The target is a TerB family tellurite resistance protein from Bacteroidales: MDALVKSQFLCLYCMVLADGIIDALEMEKLYKIGTEQYGLTQAEITSAVRDAGTSFIFPESLPDKIRLLMNLAEIALADNDIDPTEKALMRKYIIKMGFLESNADGISDFIFSAVQNHLTLEQVLNSISNN

The starting binder is an antibody Fv: VH: EVQLVESGGGLVQPGGSLRLSCAASGFTLDDYSTHWVRQAPGKGLEWVSAIFSGEGYTYYADSVKGRFTISRDNSKNTLYLQMNSLRAEDTAVYYCARVLGDKDGKPSFNMVWGQGTLVTVSS VL: DIQMTQSPSSLSASVGDRVTITCQASQDVFKFFNWYQQKPGKAPKLLIYDTSNLQTGVPSRFSGSGSGTDFTFTISSLQPEDIATYYCQQYLFVHLTFGQGTKVEIK

The two are predicted to dock like this:
């Protein structure tokens, strides 16, 4: 498994762990993302999460950054409620991806809203470009 | 009144070191991200480094990475740039700057700039 | 890093002329985009923030437009005090990048 893919699933798994309780709905979203977006088997996803190294590698391109942020939001919204620890972790990832700190809250709010309204990545990227 | 005042510039030989200071007043430095931006004589603006609020993540331009260190002392409300292994191409006016408005939930994308301090690296 | 390509590098115009400066980002920066004016020996002065918003105290003859990768700065009627170098800037990412500047002179 690619080191970038492992790093992405480590980020997603950290979102699952953010409130200290592994939620079945959040884990279901994690496996769905892995199978539908990356073509991974459940065993490969489980191996990535268990074998999560100490390396964090974030995507470099803007579309890939937005995809990861949308997947993080999907997991956080699994029960239609965002707790403060998940919101804080989202902000931290936005900052670690190299966005300017003053933009972090606006980006977070936009991504959560987009996911709540069931926008696709393409729709989000087109909306950002036109907006 | 928000103010940023740079100091510590001067003449230094190649390979030398210099520490720039930026004294902040009218705001708490730890509450905002702050940046160093430089301008070589007759040239454009070049971003050098940033330090984020709170946890203080640091970022550097490739041209200075490993040689320059940004830091702040919250007890003195002062931002620093430690410059080591200086080169002639580091000759510039160095500005410190703060991004306005992220504290109140209403973004302001204005940067407040200091007056600048000149660093000359010459034999 | 996001490269900012600013055009032209210099221009001469008469008082009253419309002046247009363009800037292209190497990747999409949405509307996270500023324009600055700098006079010799002075720090840069913000004129336009968020692509099109006029900073307080800036004359209405200055305007900005664009989005994504293509941005335009306009002085509707050039005045003698507008002689300066103008810079575009993206601020989507912490690694701020600026155009190389456009020097504006009076004929």

The site centers on a target loop, G98, F99 and L100, flanked by helical residues including R91, I95, E101 and N103. The heavy chain (HC) meets the target around I95 and E101, while the light chain (LC) runs along the loop and reaches L62, I128 and S129. Binder residues always carry an HC or LC label, and numbering is sequential along each chain.

All structures and outcomes here come from computation rather than measurement. Each round mutates the incumbent, the best design so far.

Q: HC S53 hydrogen-bonds to target E101 through side chain and backbone, while LC L92 rests against F99 and pairs backbones with L100. Which way, if any, would HC S53->L + LC L92->S move binding?

A: Sharply downward, in the prediction. No reliable bound structure emerges, so the new contacts are unknown. Losing a hydrogen-bonding hydroxyl at one position or hydrophobic bulk at the other could be responsible.

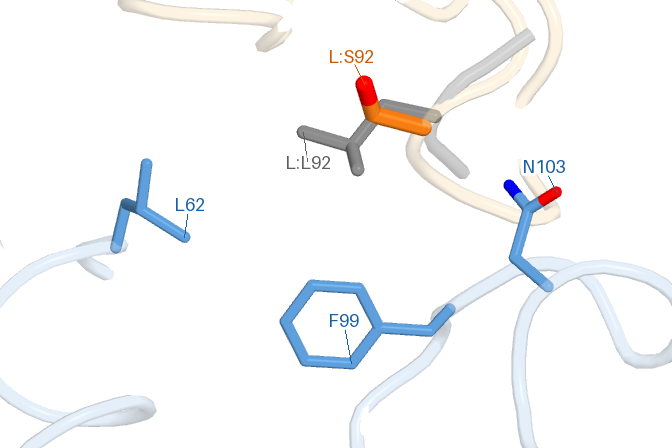
LC L92->S, with the old side chain gray, the new one orange, and target L62, F99 and N103 blue. Only one of the repeated predictions is pictured each time, with dashes for its possible hydrogen bonds; some don't hold up in repeat predictions, and the text doesn't count them.

Q: How does HC S53->Y + LC K31->L affect affinity? The serine bonds to target E101, and the lysine lies against N131.

A: Predicted affinity falls steeply, and the binder cannot be placed with confidence. Both bulky replacements for HC S53 have now fared badly, suggesting limited room beside E101, though neither comes alone.

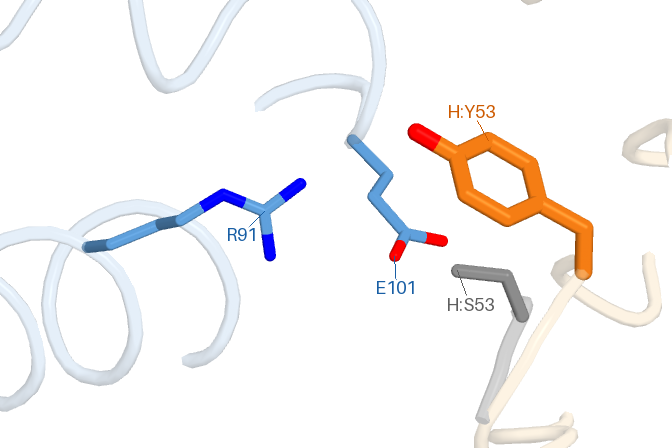
HC S53->Y beside target R91 and E101.

Q: Is HC D102->Q + LC L92->F bad news for binding? The aspartate has no lasting target contact, while the leucine meets F99 and L100.

A: Yes, the prediction is very bad news, again without a trustworthy complex. The ring may fit the leucine's spot poorly, or the aspartate may help shape its own loop.

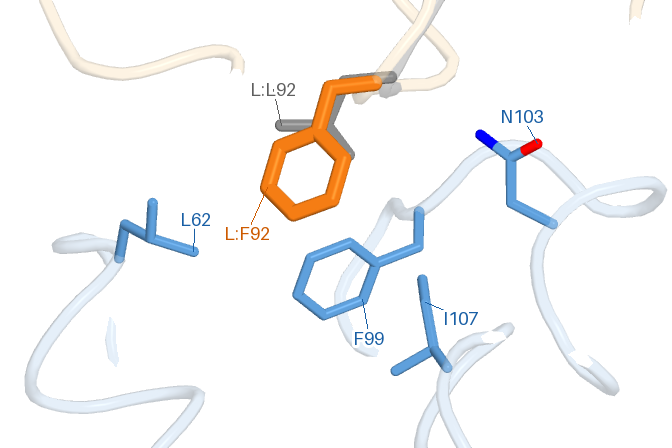
LC L92->F among target L62, F99, N103 and I107.

Q: Can I order LC F32->N + LC Y91->I without worrying about losing binding? The phenylalanine leans on target N103, and the tyrosine touches L100 and makes a backbone hydrogen bond to N103.

A: No, binding is expected to drop. The bound arrangement is too uncertain to read, but removing both rings plausibly weakens the packing around L100 and N103.

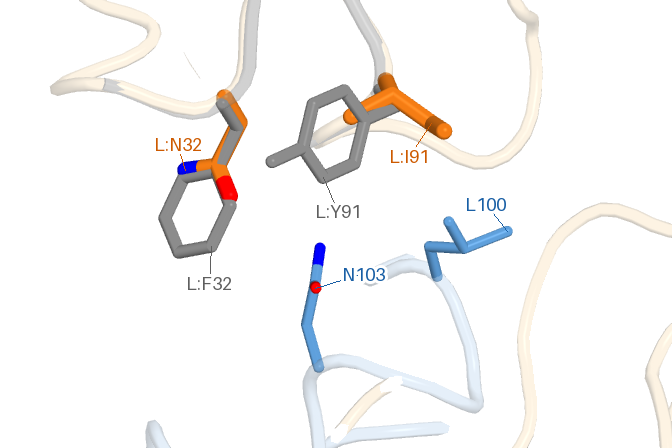
LC F32->N + LC Y91->I overlaid on the earlier design's pose, with target L100 and N103.

Q: I need a binder at least as good as the incumbent. HC F109 grazes target S102, and LC L92 sits against F99. Does HC F109->Y + LC L92->I clear that bar?

A: Yes, it roughly matches in predicted binding, so the starting design stays. LC I92 keeps the F99 contact and L100 backbone bond and adds L62, while HC Y109 finds no steady partner. Elsewhere, HC Y59 loses its bond to I95 and LC V94 its packing against G98, so gains and losses may cancel.

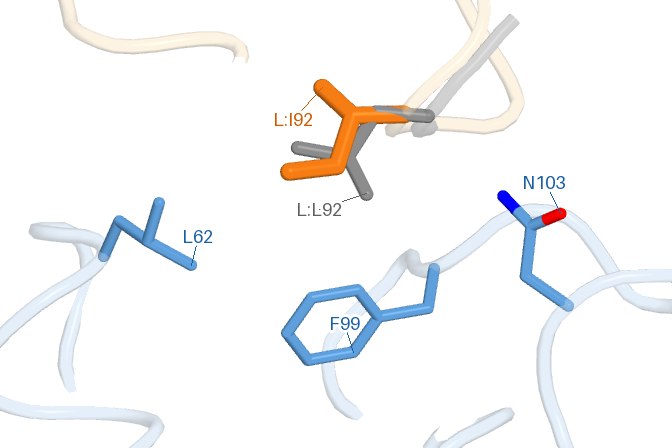
LC L92->I near target L62, F99 and N103.

Q: HC S33 brushes target E101, and HC Y59 hydrogen-bonds to the I95 backbone. In what direction, if any, would HC S33->Y + HC Y59->W move binding?

A: Far downward, as modelled, leaving no dependable structure to inspect. Both side chains grow and the hydroxyl that bonds to I95 disappears, so crowding or a lost bond could explain it.

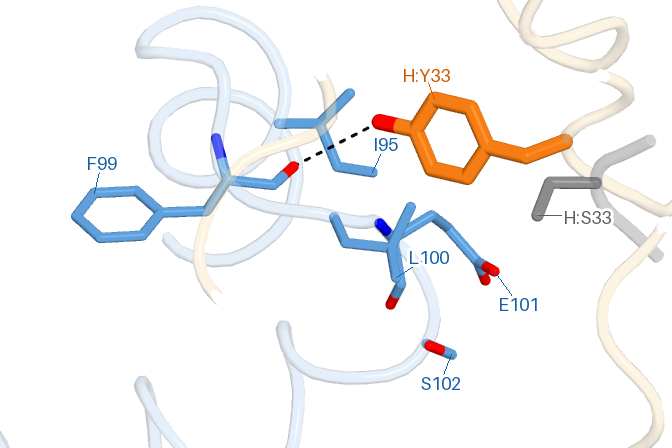
HC S33->Y with target I95, F99, L100, E101 and S102.

Q: What does HC G54->E + LC F32->Y do to affinity? The glycine makes no consistent contact, and the phenylalanine rests on target N103.

A: Predicted affinity increases, and both mutations enter the incumbent. HC E54 forms a salt bridge with R91 and a backbone hydrogen bond to E101, while LC Y32 stays against N103. The new bonds may outweigh repulsion from nearby E101, although the tyrosine could also contribute.

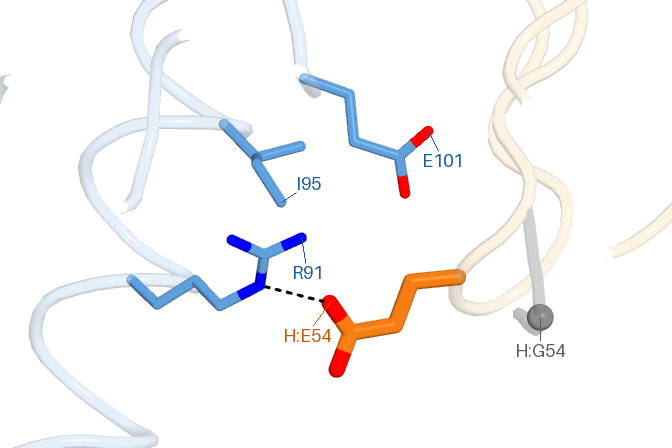
HC G54->E with target R91, I95 and E101.

Q: May I ask whether HC G101->Q + LC F30->G is bad news for binding? The glycine skims target S102, and the phenylalanine covers L62 and I128.

A: It is predicted to be neither good nor bad, and the incumbent stands. HC Q101 has no stable contact, and LC G30 only grazes I128 and N131. The ring appears dispensable, though the contacts do not explain why.

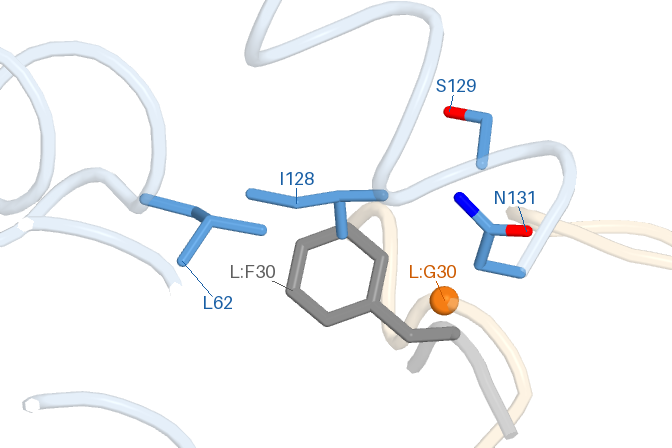
LC F30->G near target L62, I128, S129 and N131.

Q: HC Y59 bonds to the target's I95 backbone, and LC L92 now nestles against L62 and F99. Can I order HC Y59->F + LC L92->F without risking binding?

A: No, computed binding drops. Lacking the hydroxyl, HC F59 merely brushes I95 and G98. LC F92 keeps the leucine's contacts and adds I107 and a backbone bond to N103, but LC F93 loses K65. The missing hydroxyl or a ring that disturbs its neighbor could be the cost. Extra contacts need not mean a better fit.

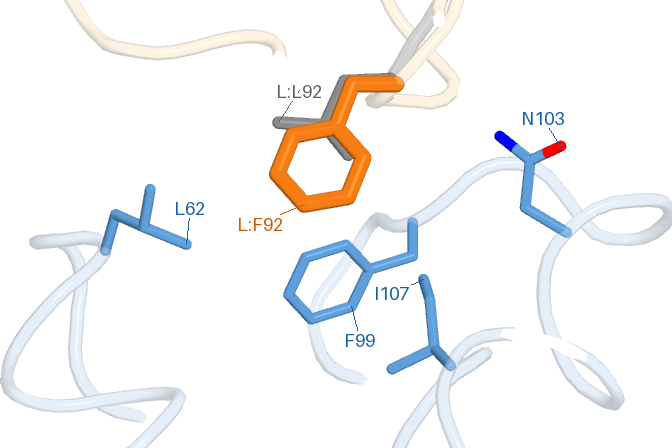
LC L92->F beside target L62, F99, N103 and I107.

Q: LC D28 hydrogen-bonds to target S129, and LC L96 lightly touches L100. Is LC D28->L + LC L96->A at least as good as the incumbent?

A: Yes, predicted binding is about level, though the variant is not adopted. LC L28 lies against I128 and S129, and LC A96 has no regular contact. LC F30 gains target F110, and LC L92 a backbone bond to N103, perhaps offsetting the lost S129 bond.

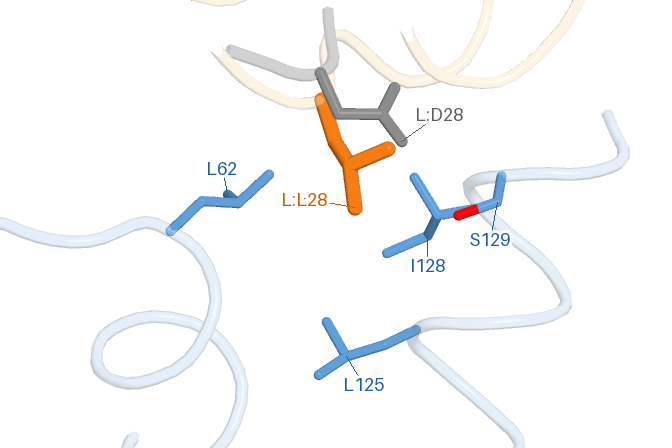
LC D28->L with target L62, L125, I128 and S129.

Q: HC E54 bridges to target R91, and LC L92 contacts L62, F99 and L100. Where, if anywhere, would HC E54->D + LC L92->I move binding?

A: Modelled binding stays put, as does the incumbent. Both replacements reproduce the old contacts, suggesting that a shorter acid serves R91 about as well and that either aliphatic shape suits F99.

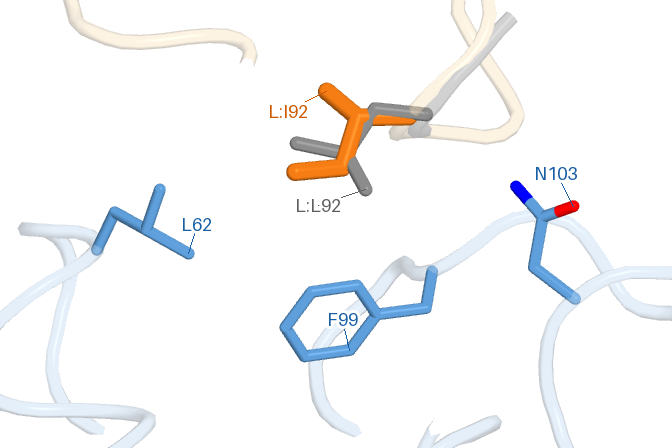
LC L92->I alongside target L62, F99 and N103.

Q: How does affinity respond to HC S33->T + LC D28->E? The serine just reaches target E101, and the aspartate bonds to S129.

A: No discernible effect is predicted, and neither mutation is kept. HC T33 gains a hydrogen bond to E101, while LC E28 gives up S129 to rest on L62, plausibly an even trade.

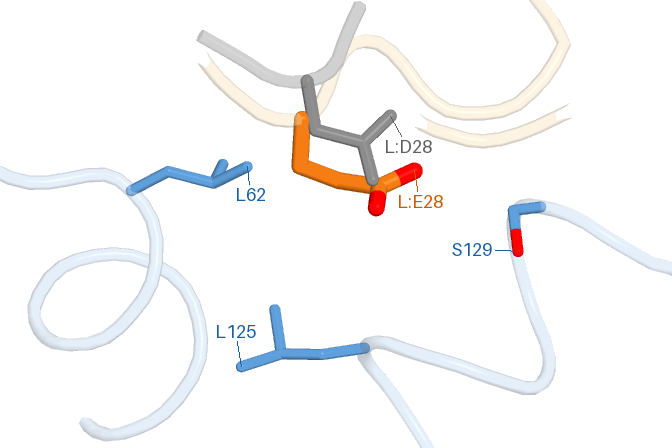
LC D28->E near target L62, L125 and S129.

Q: Would LC L92->I + LC F93->Y be bad news for binding? The leucine sits against target L62 and F99, and the phenylalanine against K65, G98 and F99.

A: No, the prediction is good news, and this becomes the incumbent. Both positions keep their contacts, while LC D28 gains packing with L62 and LC L96 with L100. A subtle improvement in fit seems plausible. Earlier pairs containing LC I92 come out neutral, which hints at the tyrosine without isolating it.

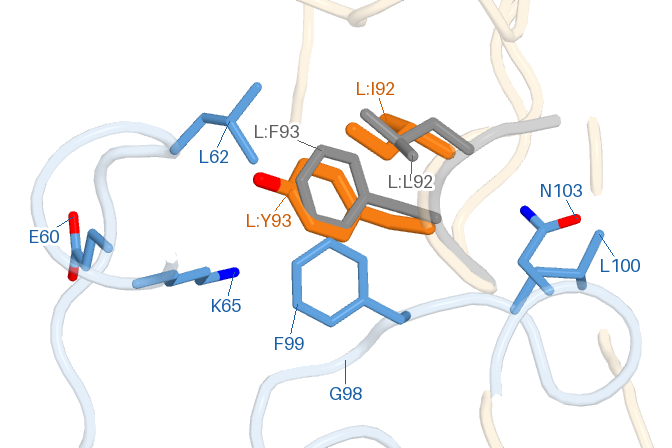
LC L92->I + LC F93->Y with target residues including L62, K65, G98, F99 and L100.

Q: In this incumbent, HC G101 has no persistent contact, and LC F30 touches target F110 and I128. Can I order HC G101->R + LC F30->L without fear of losing binding?

A: Yes, binding is predicted to improve, and both mutations are kept. LC L30 settles against L62 and I128, HC R101 sits near the similarly charged R91, and LC D28 loses its S129 bond. Leucine may suit the hydrophobic patch, but these contacts do not really explain the gain.

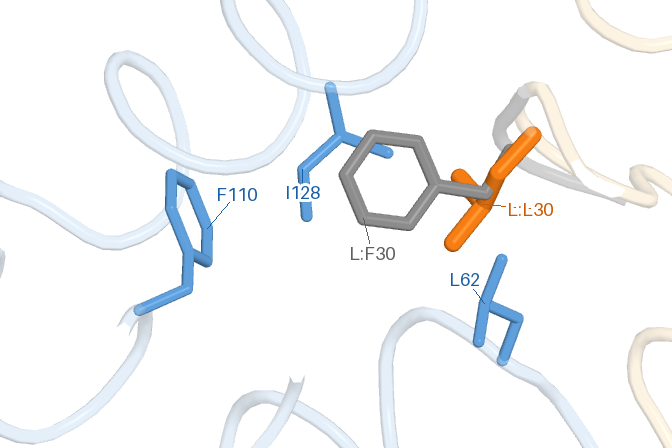
LC F30->L with target L62, F110 and I128.

The best design overall carries HC G54->E + HC G101->R + LC F30->L + LC F32->Y + LC L92->I + LC F93->Y: VH: EVQLVESGGGLVQPGGSLRLSCAASGFTLDDYSTHWVRQAPGKGLEWVSAIFSEEGYTYYADSVKGRFTISRDNSKNTLYLQMNSLRAEDTAVYYCARVLRDKDGKPSFNMVWGQGTLVTVSS VL: DIQMTQSPSSLSASVGDRVTITCQASQDVLKYFNWYQQKPGKAPKLLIYDTSNLQTGVPSRFSGSGSGTDFTFTISSLQPEDIATYYCQQYIYVHLTFGQGTKVEIK

Its predicted binding is far better than the starting design's, with moderate confidence in the modelled interface.

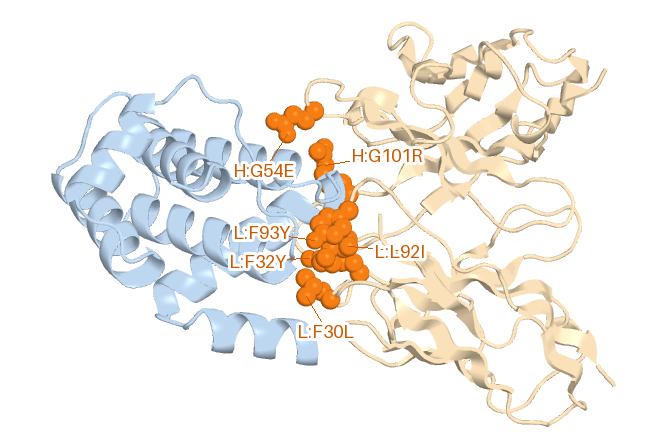
The final complex, with the target pale blue, the binder pale orange, and side chains that differ from the start as orange spheres.

So what does this target want? The predictions favor a light chain that follows the central loop, with backbone bonds from LC I92 to L100 and from LC V94 to G98. They favor leucine or isoleucine at LC 92, surrounded by aromatics: LC Y32 and LC Y91 against N103, and LC Y93 against K65, G98 and F99. On the heavy chain, they favor the small, polar HC S53 at E101, an acid at HC 54 facing R91, and the rings of HC F52 and HC Y57 on I95. LC 28 and LC 30 appear more forgiving, and LC L30 and HC R101 are favored only as a pair.

With the caution that every mutation comes with a partner, the predictions argue against bulky residues at HC 33 or HC 53, serine or phenylalanine at LC 92, swapping HC Y59 for a ring without a hydroxyl, and removing the rings at LC 32 and LC 91 together.